The target is a DUF177 domain-containing protein from a Flavobacteriales bacterium. Its binding site combines an acidic loop, which carries an isoleucine, with a partly hydrophobic helix and the loop after it.

Target sequence: MEPLPEHTIQFSGLKDGQHRFAFELGDAFFAATGMEEYELGGQVQATVIMDKSDHLLVTTIHVEGHANMPCDHCNAPLRQPVKGDQRQIFQLSGEAAIDDEELVGLSADAHEVNLTHYLFECISLSLPIRHVHPEGQCDPEAEAALGRVQVDEQPDGTSAHEAQADPRWDALKTLKDREN

Starting design, a helical minibinder of 93 residues: SFTEARIMKLMKYVPEDMRDALRAKIEAVREASAEEFDAAMRELREFMKEILEAARQDPDYSKARVEELDRRMRFMLKYLKKRFKRRMEALAQ

The two are predicted to dock like this:
Amino acid sequence: MEPLPEHTIQFSGLKDGQHRFAFELGDAFFAATGMEEYELGGQVQATVIMDKSDHLLVTTIHVEGHANMPCDHCNAPLRQPVKGDQRQIFQLSGEAAIDDEELVGLSADAHEVNLTHYLFECISLSLPIRHVHPEGQCDPEAEAALGRVQVDEQPDGTSAHEAQADPRWDALKTLKDREN
Amino acid sequence: SFTEARIMKLMKYVPEDMRDALRAKIEAVREASAEEFDAAMRELREFMKEILEAARQDPDYSKARVEELDRRMRFMLKYLKKRFKRRMEALAQ
Repeated sequence: MEPLPEHTIQFSGLKDGQHRFAFELGDAFFAATGMEEYELGGQVQATVIMDKSDHLLVTTIHVEGHANMPCDHCNAPLRQPVKGDQRQIFQLSGEAAIDDEELVGLSADAHEVNLTHYLFECISLSLPIRHVHPEGQCDPEAEAALGRVQVDEQPDGTSAHEAQADPRWDALKTLKDREN
Repeated sequence: SFTEARIMKLMKYVPEDMRDALRAKIEAVREASAEEFDAAMRELREFMKEILEAARQDPDYSKARVEELDRRMRFMLKYLKKRFKRRMEALAQ
């Protein structure tokens, strides 16, 4: 994701200890992701607590708001609530191995850090695995069309719904794999 | 769909000959029991180190492309941990 200048913190002039920053993440932020699932925008308030020490910037990011995105079931617009937090640590003295994915190295002479990517990560990681309307709230017309397509496109013997634990399809899959 | 889209976007940055193995290790973490999760994550992190080392030695990988690969792999690890934590919370209800 392209860094946005308003998310840059000039940390070298800060004294050790905790500092608070706030960001409004609106439609422009979501557009800057360049991702189709975020094209409908959103509105998210982010609060960052940065704890500066001699060797580390320990940031705690809190997000709350919503993202507008296609429903994974019916594909109609969904106002998806966003609420969550994430820790991100920046090592001031250089490189960090991927052994700790929360720890990222800054160059030894760095005097600022841009948080755009990590604000995006916090939002993305705060979303549920499936983004769907509450039960019974999908668009009825979209539901009807989806039912016709799924019935027509999934002949018996192969199920796209394996994750839903349909035990019948395992036996059919074994019998049919070699003939098609 | 959201998970698969993230996996596909990560794979674009991964050396082609390492993609199948990376996918298998990601799936092992996704399917891991509570007892298996830490070991599956450790194996995934170790393979990601091999990927980064291979990318750093590859003359077709710019410094920027290696950095993007690193960010995307770290994001995947964070995603897998968050998904696992949510699964454990659901079981504790």

Binder helices 3 and 4 meet the acidic loop around target I98, D99 and E101. Helix 4 also lies along the target helix from H117 to L125, while helix 1 reaches target M35 and E37. All structures and outcomes here come from computed models of the complex, not from measurement. Each variant is made from, and compared with, the best design so far, called the incumbent.

## Variant 1

Q: What does R74I+L77R do in helix 4?

A: Predicted affinity decreases. Binder R74 hydrogen-bonds to the target backbone at A96, D100 and L103, which isoleucine's side chain cannot do. R77 gains a salt bridge to target E101 but gives up leucine's packing against I98. Either replacement could be responsible.

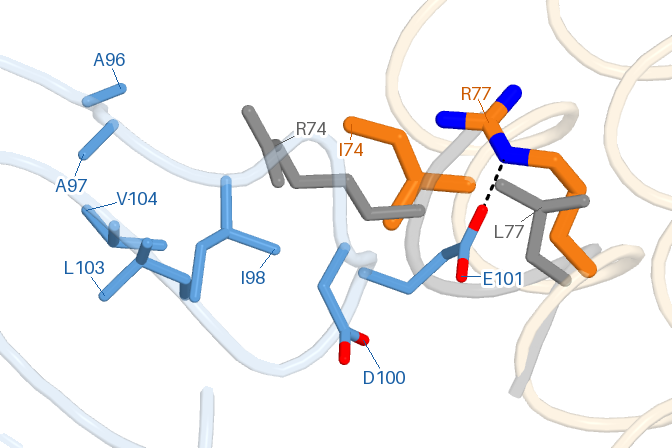
R74I+L77R near target A96, I98, D100, E101 and L103, with old side chains gray, new ones orange and target residues blue. Throughout, dashed lines are the polar contacts of just the one model drawn; the text counts only contacts that most of the models share.

## Variant 2

Q: How does R74V fare alone?

A: It ranks far lower. Valine touches target E101, but the backbone hydrogen bonds disappear and the binder shifts, losing helix 1's salt bridges to target E37. Arginine's long, hydrogen-donating side chain appears to anchor the loop.

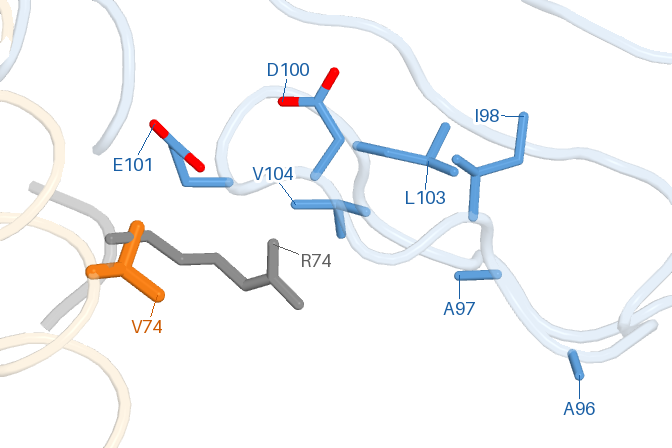
R74V beside target A96, D100, E101 and L103.

## Variant 3

Q: What follows from R71H+R86M in helix 4?

A: Predicted affinity is about unchanged, and the incumbent stays. H71 keeps contact with target H117 and adds a hydrogen bond to Y118. M86 trades hydrogen bonds to the backbone of target L125 and L127 for packing against I129. Gains and losses may cancel.

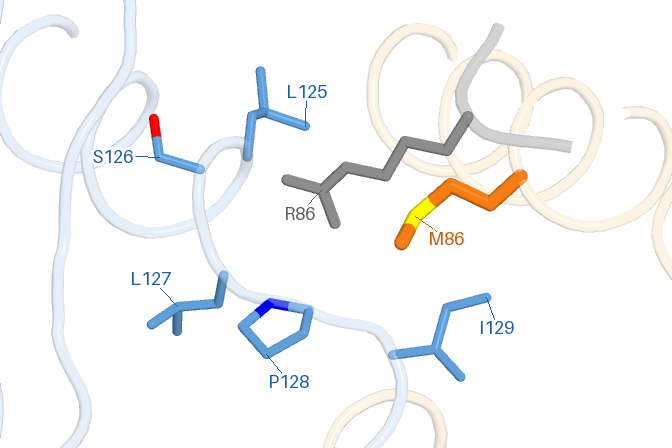
R86M beside target L125, L127 and I129.

## Variant 4

Q: What about V29A+R83L, in helices 2 and 4?

A: This variant ranks higher and becomes the incumbent. Position 29 has no lasting target contact. L83 rests against target I129 as arginine did, and plausibly suits that nonpolar neighbor better, though this pair alone cannot assign credit.

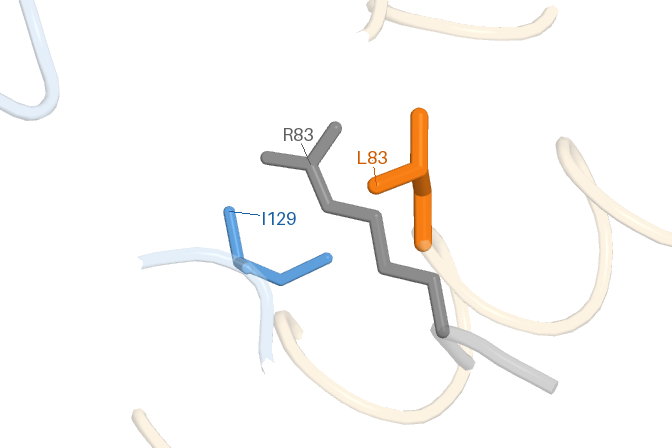
R83L beside target I129.

## Variant 5

Q: How does K49I in helix 3 compare?

A: It is expected to reduce affinity sharply. Isoleucine preserves the packing against target I98 but loses the salt bridge to D99, suggesting that the positive charge matters here.

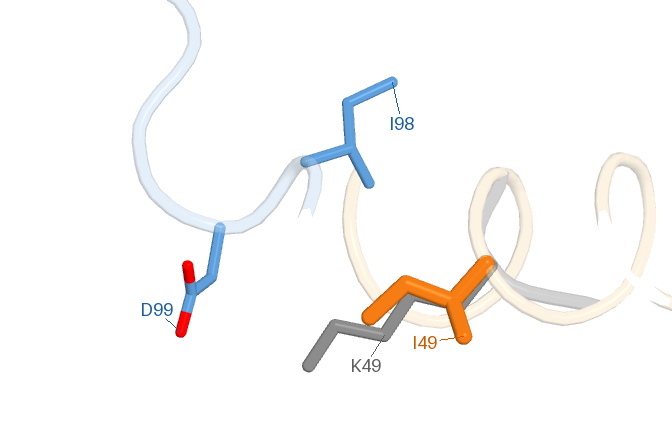
K49I beside target I98 and D99.

## Variant 6

Q: What does F75Y+K82Q do in helix 4?

A: It ranks about level and is not kept. Y75 retains the ring's packing along the target helix and adds a hydrogen bond to target S124. Q82 loses lysine's bonds to the backbone of target L125 and L127, possibly offsetting that addition.

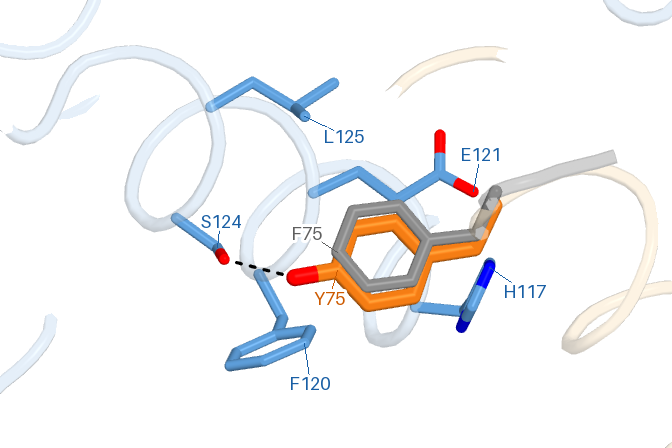
F75Y beside target F120, E121, S124 and L125.

## Variant 7

Q: Where does A34P+R71D rank?

A: It is inferior by the score. Position 34 makes no steady target contact, and D71 still touches target H117, so the contacts offer no explanation. Proline might disturb helix 3, or aspartate might suit this acidic target poorly.

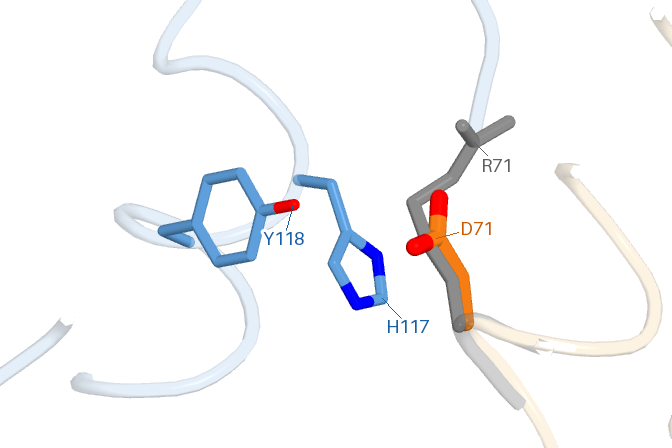
R71D beside target H117 and Y118.

## Variant 8

Q: What happens with K78H+K82Y in helix 4?

A: The variant is far less likely to bind, by the model, which finds no reliable placement for it. In the incumbent, K78 forms a salt bridge with target E121 and a hydrogen bond with Q88, while binder K82 bonds to the target backbone. Rings probably cannot reproduce the reach and charge of these lysines.

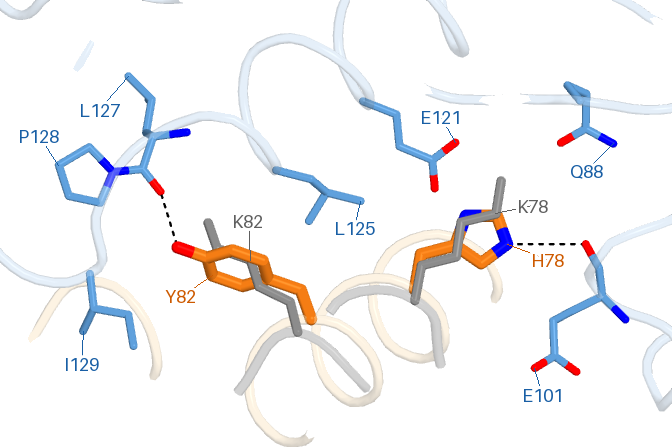
K78H+K82Y with target Q88, E121, L125 and L127.

## Variant 9

Q: How does Y79L+R86A fare in helix 4?

A: Predicted affinity increases, and both replacements carry forward. L79 lies against target L125 as tyrosine did, and A86, like the incumbent's arginine, only grazes target I129. Smaller nonpolar side chains may fit this patch better, but the contacts show no clear cause.

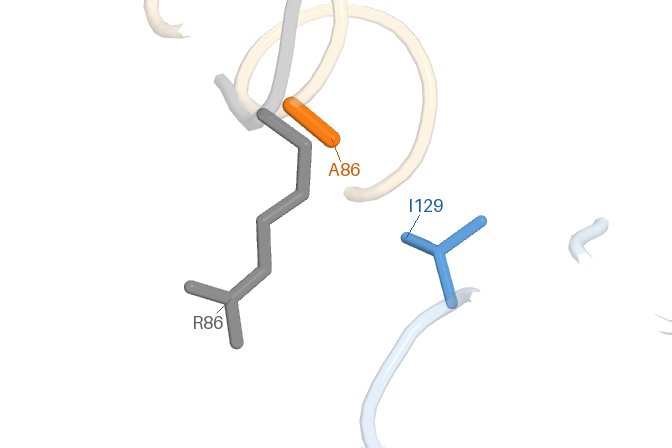
R86A beside target I129.

## Variant 10

Q: What is the effect of R74K+L77D?

A: Predicted affinity decreases steeply. K74 keeps the charge and the backbone bond to target L103, but loses those to A96 and D100. D77 gives up packing against target I98 and puts a negative charge near E101. Both changes plausibly hurt.

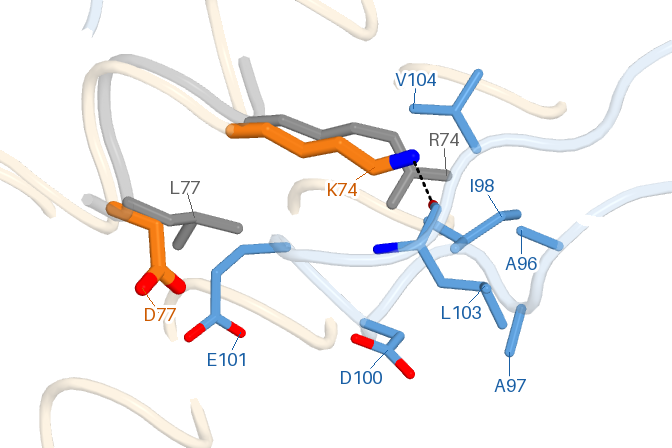
R74K+L77D beside target A96, I98, D100, E101 and L103.

## Variant 11

Q: What about F2Q+K78W, in helices 1 and 4?

A: It ranks far lower, with no dependable model of the complex. The incumbent's F2 packs against target E37, S124 and H131, and its K78 pairs with target E121. Both variants that replace K78 fare badly, which implicates the lysine, although neither isolates it.

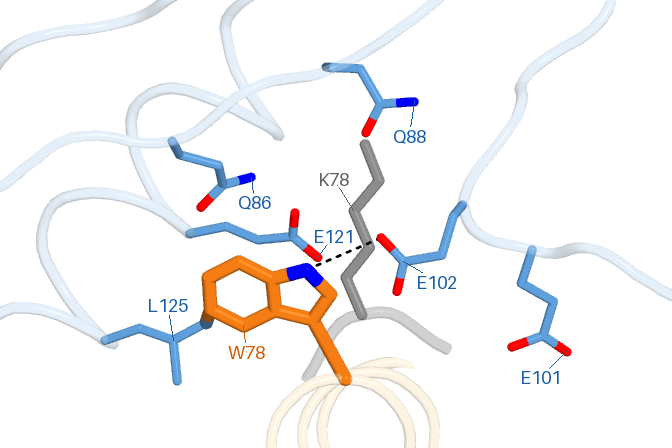
K78W with target Q88, E101, E121 and L125.

## Variant 12

Q: What does A29V, restoring the starting residue, do?

A: Predicted affinity is essentially the same, so A29 stays. Neither side chain holds a contact with the target. This suggests that R83L supplies the gain in variant 4.

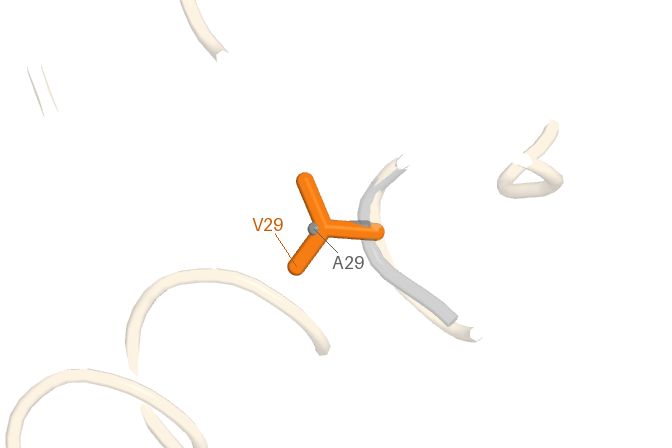
A29V, with no target residue near enough to draw.

## Variant 13

Q: How does R74E+L79Y compare?

A: It is far inferior by the score. E74 loses the backbone hydrogen bonds and brings negative charge to the acidic loop, and the binder shifts. Y79 still meets target L125. Given the R74V result, position 74 is the likelier cause.

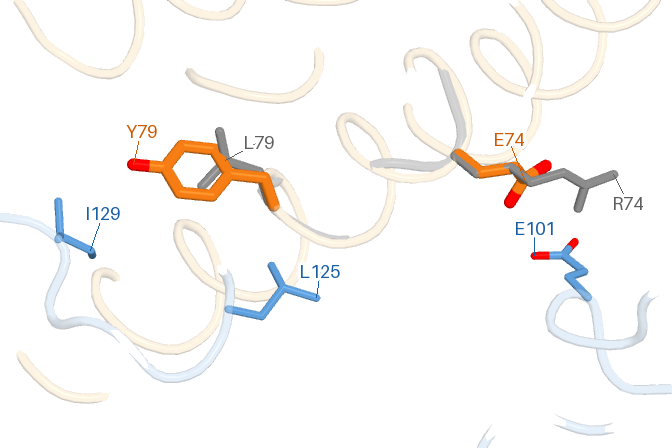
R74E+L79Y near target E101, L125 and I129, with the old binder laid onto the new pose.

## Variant 14

Q: What follows from R72Q in helix 4?

A: It is expected to enhance affinity and carries forward. Arginine only brushes target M1, and glutamine only brushes H117, so the benefit is probably indirect. Binder F2 leaves target H131 and gains packing against M35, Y38 and F120, which may outweigh the polar contacts that binder R6 loses.

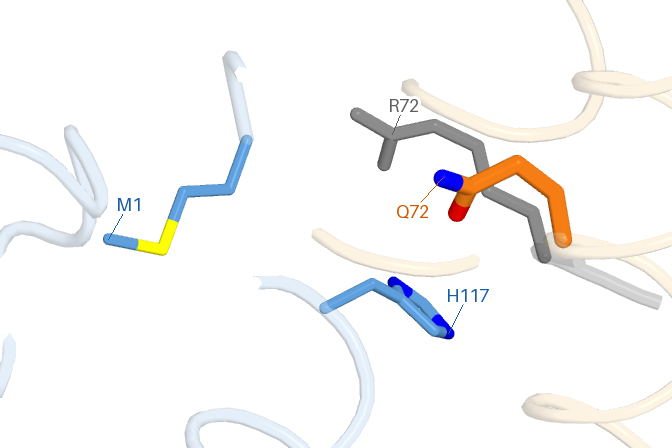
R72Q beside target M1 and H117.

## Variant 15

Q: Where does F75Y+A86D rank?

A: It ranks lower. Y75 again hydrogen-bonds to target S124, while D86 sets a charge against nonpolar target I129. Binder F2 also loses its packing against target M35, Y38 and F120. F75Y appears tolerated in variant 6, so aspartate is a suspect, but the backgrounds differ.

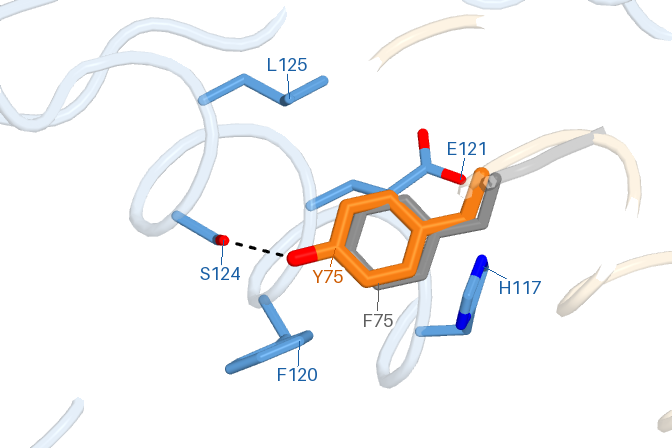
F75Y beside target H117, F120, S124 and L125.

## Variant 16

Q: What does R45K do in helix 3?

A: The variant is about as likely to bind, by the model, and R45 stays. Lysine keeps the salt bridge to target E101 and exchanges contact with I98 for a backbone hydrogen bond to D99. Either positive side chain seems to serve.

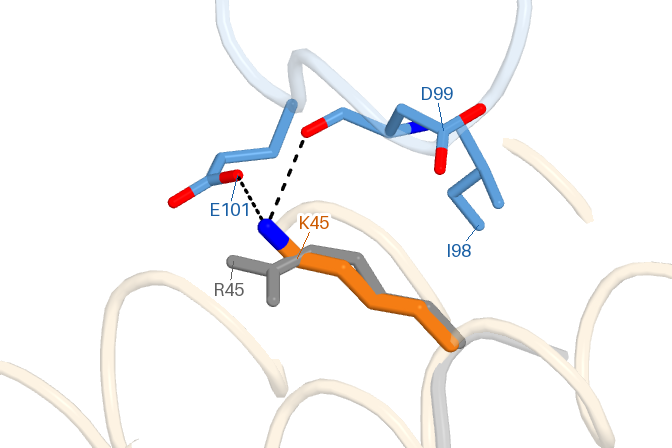
R45K beside target I98, D99 and E101.

## Variant 17

Q: How does M48V fare in helix 3?

A: Predicted affinity decreases. Valine still touches target I98, but binder M73 no longer does, and binder F75 loses target H117. The longer, flexible methionine may support the surrounding packing better.

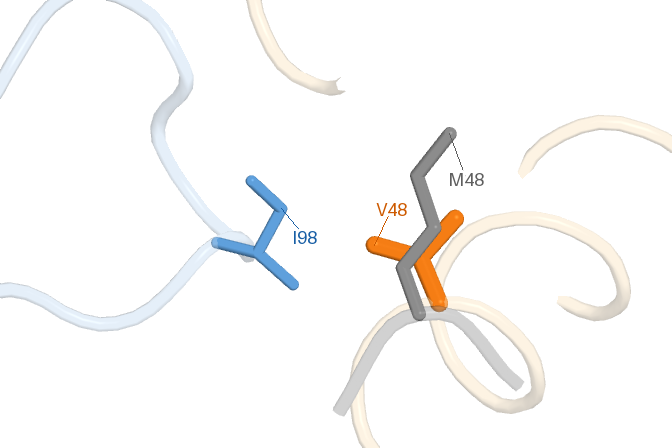
M48V beside target I98.

## What the target favors

The best design is variant 14, which carries V29A+R72Q+Y79L+R83L+R86A and ranks far higher than the start.

Final sequence: SFTEARIMKLMKYVPEDMRDALRAKIEAAREASAEEFDAAMRELREFMKEILEAARQDPDYSKARVEELDRQMRFMLKLLKKLFKARMEALAQ

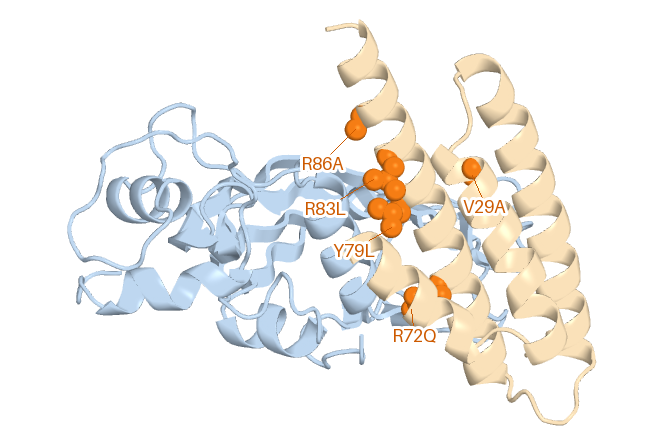
The whole final complex, with the target pale blue, the binder pale orange and side chains that differ from the start as orange spheres.

At the acidic loop, the predictions favor arginine at binder position 74, where it bonds to the target backbone. They also favor lysine at 49, facing target D99, and either arginine or lysine at 45, facing target E101. Binder M48, M73 and L77 surround target I98 with nonpolar side chains.

Along the target helix, the favored binder has K78 paired with target E121, an aromatic ring at 75, and F2 packed against target M35, Y38 and F120. Toward target L125 and I129, the predictions lean to leucine at binder positions 79 and 83 and alanine at 86, though these arrive in paired replacements. At the interface edge, glutamine is preferred to arginine at binder position 72.

The predictions argue against replacing binder R74, removing the charge at 49 or shortening M48 to valine. With less certainty, because the evidence comes from pairs, they disfavor rings at 78 and acidic side chains at 71, 77 and 86.